# Editing a nanobody against a DUF4369 domain-containing protein from Halpernia

Target sequence: MKFLFISLFLVLCSCKTNGDEQARAYIEGKITTSLSTNLVELQLKSENVLISKTTLDPSKNFVLSGPLLGKTFFLVSNQKIKKFTASAILKISKDSLILEFPAGKTYINDLELTLNK

Starting binder, a nanobody numbered sequentially along its chain: QVQLVESGGGLVQAGGSLRLSCAASGNIANALIMGWYRQTPGSQRELVATIFVSGNIFAGNTNYVDSVKGRFTISGDNAKNTVYLQMSSLKPEDTAVYYCNLVQLNLSRTSVYDYWGQGTQVTVSS

Modelled complex:
């Protein structure tokens, strides 16, 4: 009986927990802007905690990824978001600086943002 | 499978320095991001620094939380599959367990796996 629980311990600690658990936000996207990329900062926040910050490719591609602390998370931009497109339905704040991602939409690879002119 | 082992934590006086190391082992193909997070009791795990993989090396873009910018430096050693966090001008507020994280894309680029180390304690005395 007890050695069977040890065998089940390996199943409980499987890589599926790391790969299957909705414990991480991952956003890939592209920015259209006339601004220099060094003026653009994007952040991910979960439960009001900074979990990721922009890394920009010279082609204006970006990736944001961080551990989720709640069911939803937010992309926060330091530049106004004039337009956005994604395969998921996102909400934008009144000041156009924040996108809210709904629960269960934690992997997005097609986010496009048009920032300030 | 990927395993991460942190080392280099300890007790240090304010103003001092430490270097944390995170050695990655196993299949790190398609690794995209490595980073350091920290956690205090009663709080959530928060971002400290990230480094992107550029090609097969940990030498891509770096990002820092504002509170450590200018004091901490993340870097990689590709020969050892190791990422470092050089911490300088340490403050009591930097006291935390520091965790290494690696993000790996699956082969089809449709999801990610993430891996965490066991953590290493950093304690900064006033």
């Amino acid at each position: 009986m007890k050695f069977l629980f040890i065998s089940l311990f390996l199943v409980l600690c499987s890589c599926k927990t790391n790969g299957d658990e909705q414990a991480r936000a991952y956003i890939e996207g592209k920015i259209t802007t006339s601004l220099s990329t060094n003026l653009v900062e994007l952040q991910l926040k979960s439960e009001n905690v900074l979990i990721s910050k922009t890394t920009l490719d010279p082609s204006k591609n970006f990736v944001l990824s961080g551990p989720l602390l709640g069911k939803t998370f937010f992309l926060v931009s330091n530049q106004k978001i004039k337009k956005f497109t994604a395969s998921a339905i996102l909400k934008i704040s009144k000041d156009s600086l924040i996108l809210e991602f709904p629960a269960g939409k934690t992997y997005i690879n097609d986010l496009e943002l048009t920032l300030n002119k | 499978q990927v395993q991460l082992v942190e080392s280099g934590g300890g007790l240090v006086q304010a103003g001092g320095s430490l270097r944390l190391s995170c050695a990655a082992s196993g299949n790190i193909a398609n690794a995209l991001i490595m980073g350091w997070y920290r956690q205090t009791p009663g709080s959530q795990r928060e971002l400290v620094a990230t480094i992107f993989v550029s090609g097969n090396i940990f030498a891509g873009n770096t990002n820092y939380v504002d509170s450590v910018k200018g004091r901490f430096t993340i870097s990689g050693d590709n020969a050892k599959n190791t990422v470092y966090l050089q911490m300088s001008s340490l403050k009591p507020e930097d006291t935390a367990v520091y965790y290494c994280n690696l993000v790996q894309l699956n082969l089809s680029r449709t999801s990610v796996y993430d891996y965490w180390g066991q953590g290493t304690q950093v304690t900064v005395s006033s």

All structures and binding effects here come from computation, not measurement.

## Round 1: L32Y/N101F/S111V/Y115R

Q: What does L32Y/N101F/S111V/Y115R do to predicted binding?

A: It impairs it severely, leaving no reliable pose. In the starting binder, Leu32 in CDR1 rests on target Tyr26, and Asn101 in CDR3 hydrogen-bonds to target Arg24. Phenylalanine cannot make that bond, though any of the four edits could contribute. The start remains the working design.

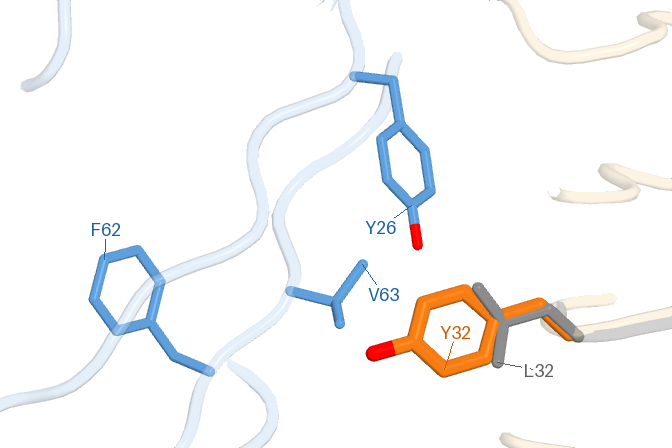
L32Y on the earlier pose near target Tyr26, with old side chains gray, new ones orange and target residues blue. Here and below, any dashes link polar atoms that lie close in one sampled model; the discussion ignores those that don't recur across predictions.

## Round 2: L32F/S111K/D114R

Q: Does L32F/S111K/D114R push predicted affinity up or down?

A: Far down, and no convincing complex forms, so the edits are dropped. The binder's CDR3 Asp114 had a salt bridge with target Arg24. Arginine there would face a like charge, a plausible but unisolated cause.

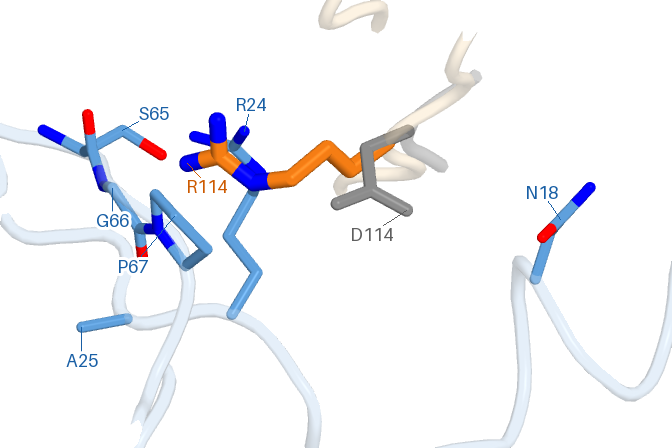
D114R on the earlier pose, near target Arg24 and Pro67.

## Round 3: F52W/V103A/S111E

Q: Would F52W/V103A/S111E outcompete the working design?

A: Yes, it is predicted to, and it becomes the working design. The binder's Trp52 in CDR2 keeps the contact with target Val63, Ala103 in CDR3 still meets target Arg24, and Glu111 only grazes the surface. The pose shifts, giving up some framework packing while binder Tyr37 and the Val112 backbone gain hydrogen bonds to Arg24. The smaller alanine may allow this closer fit.

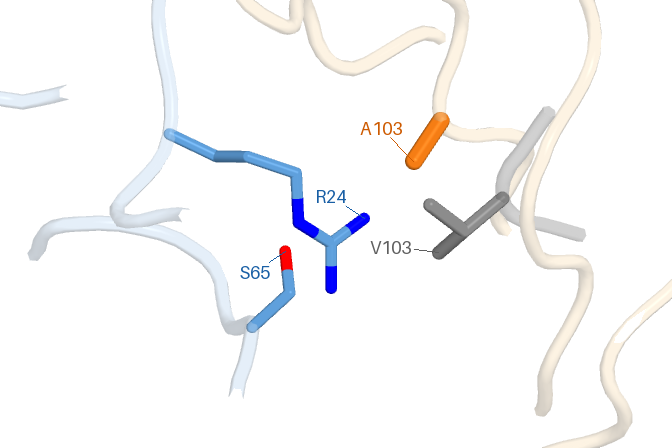
V103A beside target Arg24 and Ser65.

## Round 4: W52F/A103V/T110F

Q: Is W52F/A103V/T110F expected to bind worse than the working design?

A: Yes, far worse, with no dependable pose. It undoes two recent edits and replaces the binder's Thr110, which lay against target Tyr107. The start docked with Phe52 and Val103, so those two alone seem an incomplete explanation.

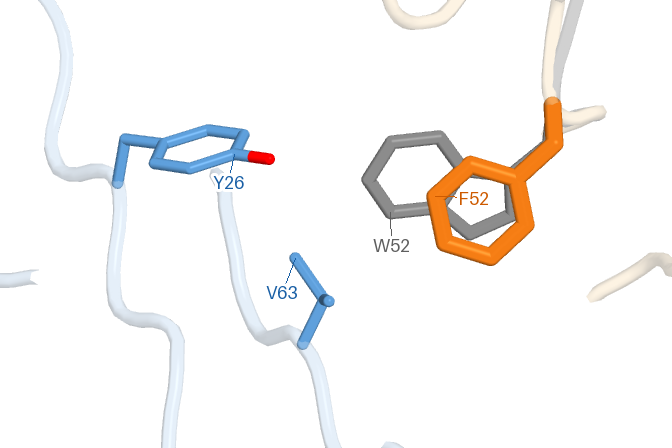
W52F on the earlier pose, near target Tyr26 and Val63.

## Round 5: I33Q/T110N

Q: How does I33Q/T110N affect modelled binding?

A: It enhances it, and both edits are kept. The binder's Ile33 in CDR1 hardly reached target Ser65, whereas Gln33 hydrogen-bonds to target Arg24 as binder Tyr37 loses its own bond there. Asn110 loosens the contact with target Tyr107. The glutamine, whose amide suits arginine's hydrogen-bond donors, is the likelier contributor.

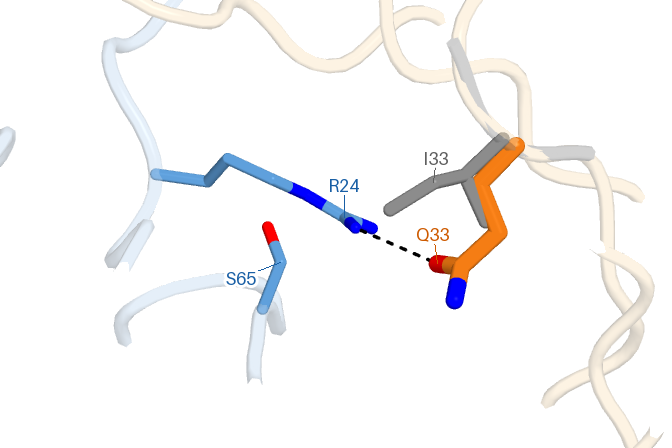
I33Q beside target Arg24 and Ser65.

## Round 6: Y113H/D114E/Y115G

Q: In your view, does Y113H/D114E/Y115G raise or lower predicted affinity?

A: It lowers it sharply, and no trustworthy pose emerges. The binder's Tyr113 covered target residues 21 to 23, while Asp114 paired its backbone with target Gln22. Glutamate keeps the charge but adds length, and glycine adds flexibility, either of which might unsettle this stretch of CDR3.

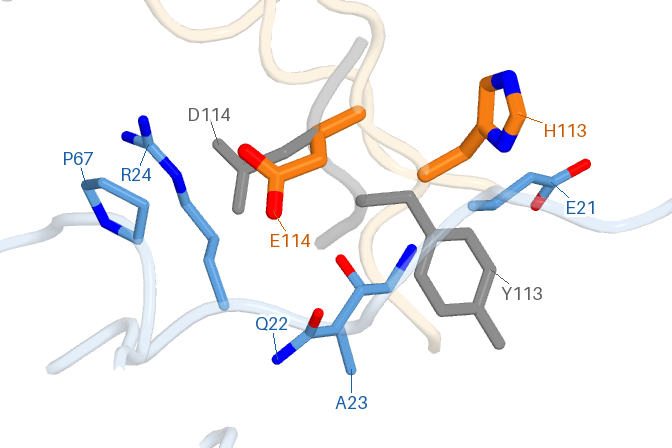
D114E and Y113H on the earlier pose, along target Glu21 to Arg24.

## Round 7: E111W/Y113N/Y115Q

Q: Would E111W/Y113N/Y115Q beat the working design to the target?

A: No, it is predicted to lose. The binder's Trp111 gains packing on target Ala23, but Asn113 only skims the surface that tyrosine covered, and Gln115 stays peripheral. Losing the ring at 113 may cost more than the new tryptophan supplies.

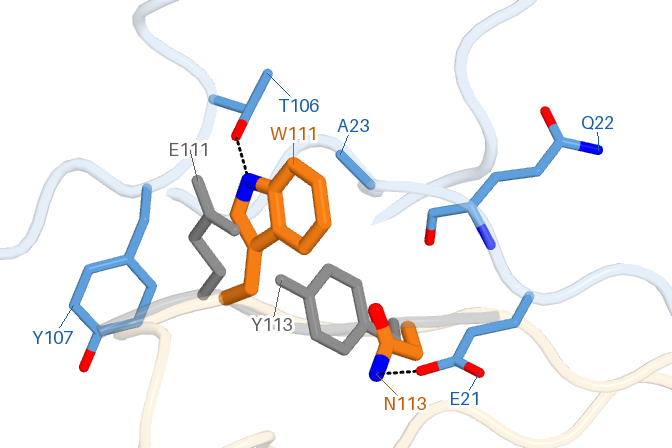
Y113N and E111W near target Glu21, Gln22, Ala23 and Tyr107.

## Round 8: A103K/N110F

Q: Is A103K/N110F a weaker predicted binder than the working design?

A: Yes, much weaker. The binder docks differently, with Phe110 on another patch around target Phe74, Ile92 and Ile98, and Lys103 without a stable partner. A long, positive side chain probably fits poorly where alanine met target Arg24.

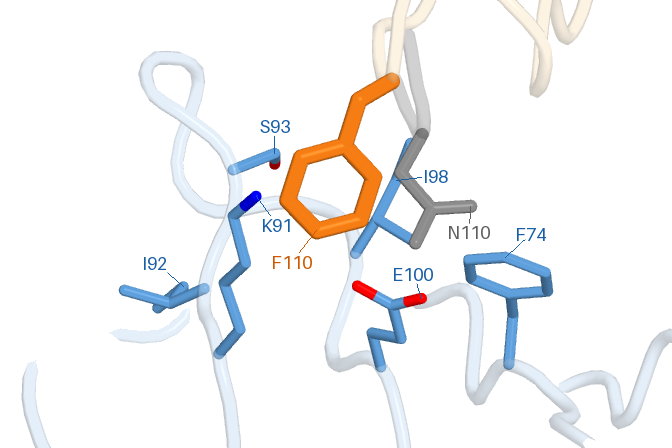
N110F near target Phe74, Ile92 and Ile98, with the old binder laid onto the new pose.

## Round 9: L32V/V112D/Y113K/Y115K

Q: What happens to computed binding with L32V/V112D/Y113K/Y115K?

A: It suffers badly, with no credible docking. The binder's Val112 nestled among target Arg24, Tyr26 and Tyr107, where burying an aspartate could be costly. Two aromatic rings also go and Leu32 shortens, so the cause is unresolved.

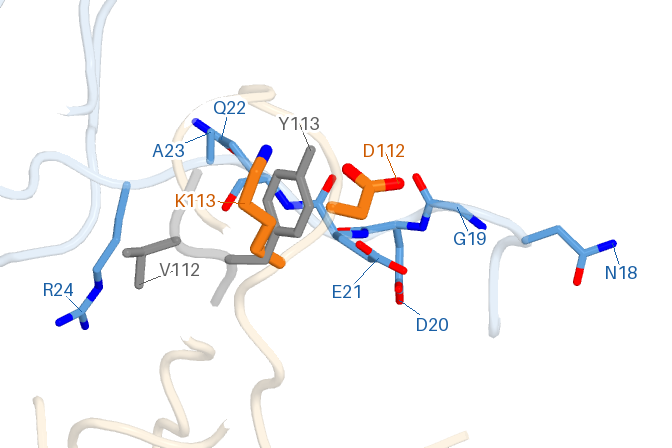
V112D and Y113K on the earlier pose, along target Asn18 to Arg24.

## Round 10: V53R/L107P/Y113F/D114S

Q: Which way does V53R/L107P/Y113F/D114S move predicted affinity?

A: Up, and this becomes the working design. The binder's Ser114 trades the salt bridge with target Arg24 for a hydrogen bond and keeps its backbone pairing. Phe113 still covers target Glu21 and Gln22, and framework Trp116 gains a hydrogen bond to Gln22. Binder positions 53 in CDR2 and 107 in CDR3 have no lasting target contact before or after.

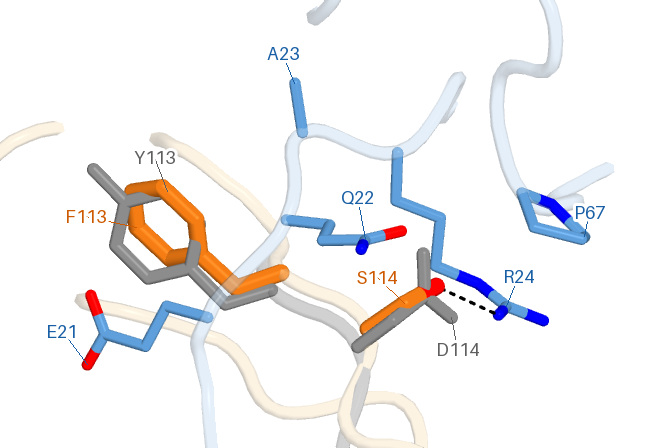
D114S and Y113F beside target Glu21 to Arg24 and Pro67.

## Round 11: F113Y/S114D

Q: Would F113Y/S114D outcompete the working design?

A: Plausibly not; the predictions look evenly matched, so the working design stays. The salt bridge to target Arg24 returns, while binder Trp116 loses its bond to target Gln22. Since reversing this pair changes little, the previous gain probably owes more to V53R or L107P, perhaps through loop shape or overall charge.

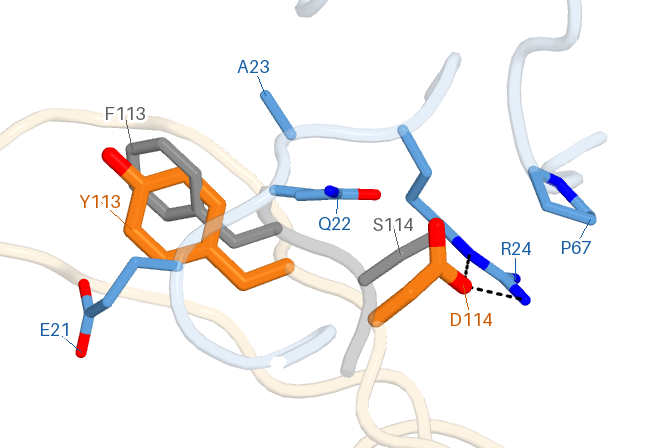
S114D and F113Y beside target Glu21 to Arg24 and Pro67.

## Round 12: S54R/L105K

Q: Does S54R/L105K bind worse than the working design in the model?

A: No, better, and both edits carry forward. The binder's Leu105 in CDR3 only brushed target Tyr107, while Lys105 lies against it, a contact that suits a long, positively charged side chain. Binder Gln44 also gains packing on target Glu47. Position 54 in CDR2 still has no steady partner, and its share of the gain is unknown.

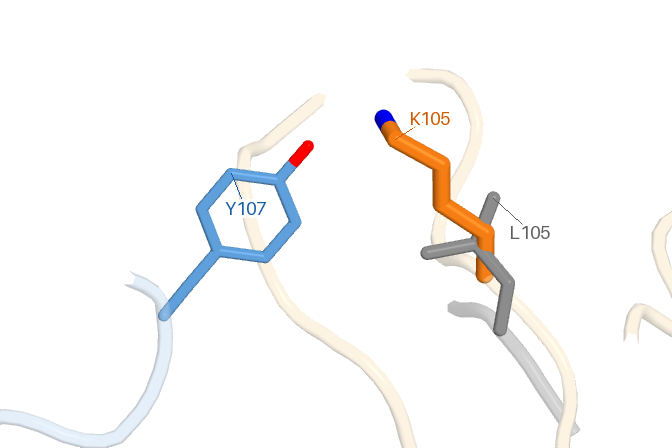
L105K beside target Tyr107.

## Round 13: Q33I/E111S/S114D

Q: What does Q33I/E111S/S114D do to predicted binding?

A: It impairs it, and the edits are discarded. The binder's Ile33 cannot hydrogen-bond to target Arg24, and some framework packing disappears. Asp114 restores the salt bridge, but its backbone now pairs with target Asp20 instead of Gln22. Position 111 stays marginal.

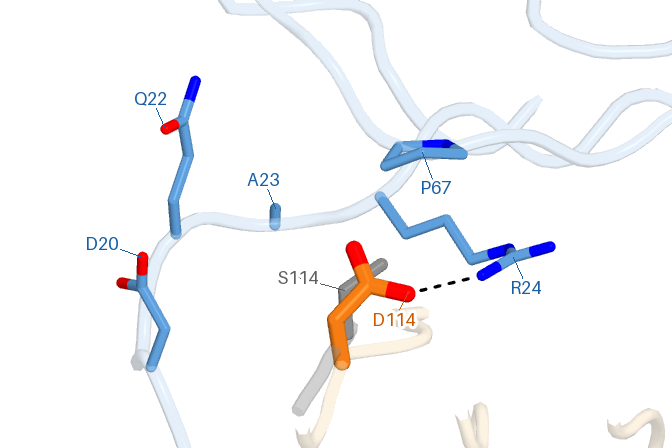
S114D near target Asp20, Gln22, Arg24 and Pro67.

## Round 14: Q33I/N110F/F113Y/S114D

Q: Would you expect Q33I/N110F/F113Y/S114D to push affinity up or down?

A: The prediction goes down. The binder's Phe110 packs on target Tyr107, as asparagine did by this stage, and F113Y/S114D was roughly neutral earlier. As in the previous round, Ile33 forfeits the hydrogen bond to target Arg24, which suggests that glutamine matters there.

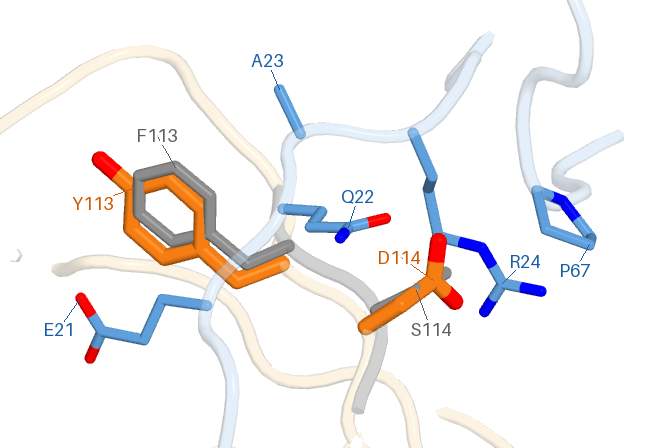
S114D and F113Y near target Glu21 to Arg24 and Pro67.

## Round 15: N101Q/F113W/S114T/Y115S

Q: Could N101Q/F113W/S114T/Y115S outcompete the working design?

A: No, it is predicted to lose heavily. The binder's Gln101 and Thr114 retain hydrogen bonds to target Arg24, and Trp113 still meets target Glu21. The clearest loss is binder Tyr115, which now covers target residues 19 to 21 and hydrogen-bonds to Glu21. Serine looks too short to do either.

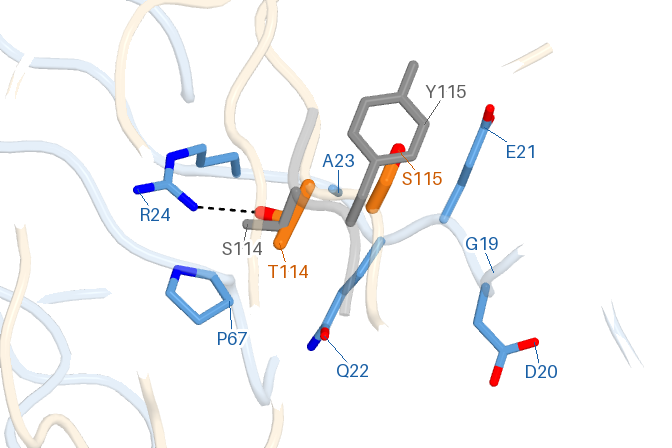
S114T and Y115S along target Gly19 to Arg24.

## Round 16: W52V/A103E/F113T

Q: Is W52V/A103E/F113T worse in predicted binding than the working design?

A: Yes, by a wide margin, and no pose is reliable. The binder loses the rings that rested on target Val63 and Glu21. Glutamate at 103 could complement target Arg24 in charge, but may be too large for the space alanine fills.

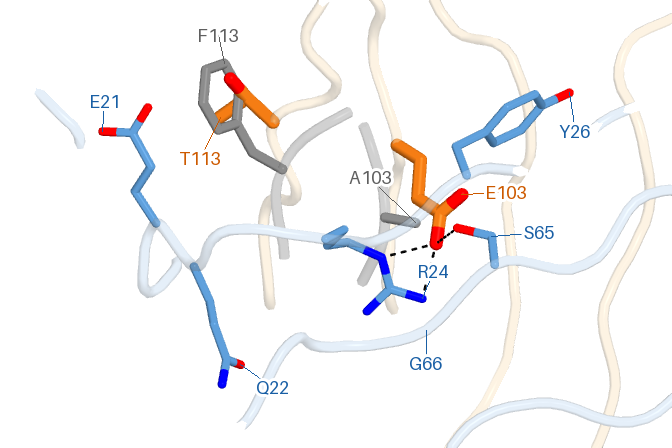
A103E and F113T on the earlier pose, near target Glu21, Gln22 and Arg24.

## Round 17: K105P/S114V

Q: How does K105P/S114V change modelled binding?

A: It impairs it greatly, leaving the pose uncertain. Proline removes the binder lysine that lay on target Tyr107 and constrains the loop, while valine lacks the hydroxyl that Ser114 offered target Arg24. Either could be responsible.

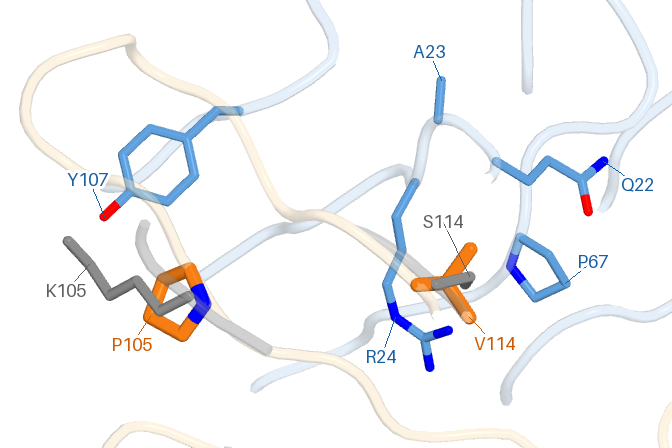
S114V and K105P on the earlier pose, near target Arg24 and Tyr107.

## The resulting design

The best design is the one from round 12, carrying I33Q/F52W/V53R/S54R/V103A/L105K/L107P/T110N/S111E/Y113F/D114S. It is predicted to bind far better than the start, through a confidently modelled interface.

Final sequence: QVQLVESGGGLVQAGGSLRLSCAASGNIANALQMGWYRQTPGSQRELVATIWRRGNIFAGNTNYVDSVKGRFTISGDNAKNTVYLQMSSLKPEDTAVYYCNLAQKNPSRNEVFSYWGQGTQVTVSS

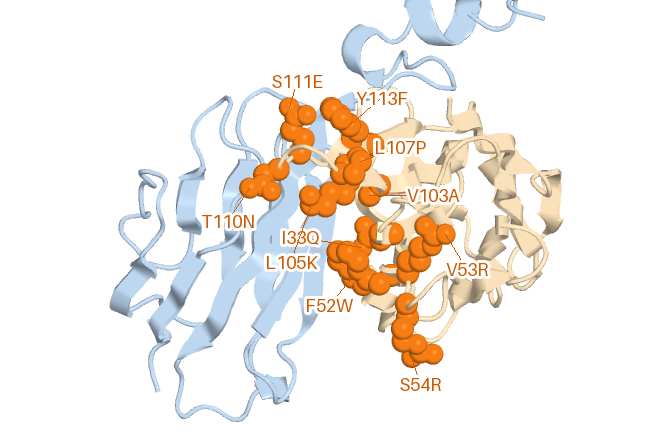
The final complex, with the target pale blue, the binder pale orange and side chains changed from the start as orange spheres.

## What this target wants

The predictions favor surrounding target Arg24 with hydrogen-bond partners: binder Gln33, Asn101 and either serine or aspartate at 114, with a small Ala103 alongside. Binder residues 112 and 114 pair their backbones with the target strand at Arg24 and Gln22.

Around that core, they favor binder Leu32 and Val112 on target Tyr26, Trp52 on target Val63, and Lys105 on target Tyr107. They also favor phenylalanine or tyrosine at binder 113 and tyrosine at 115, against the target loop around Glu21. The unedited framework supplies a second anchor, with binder Tyr37, Leu47, Tyr64 and Asp66 gripping target Leu50 to Lys53.

Most edits came in groups, so the cautions are inferences. The predictions argue against positive charge next to target Arg24, long side chains at binder 103, nonpolar ones at 33, 101 or 114, and stripping the rings from 113 or 115.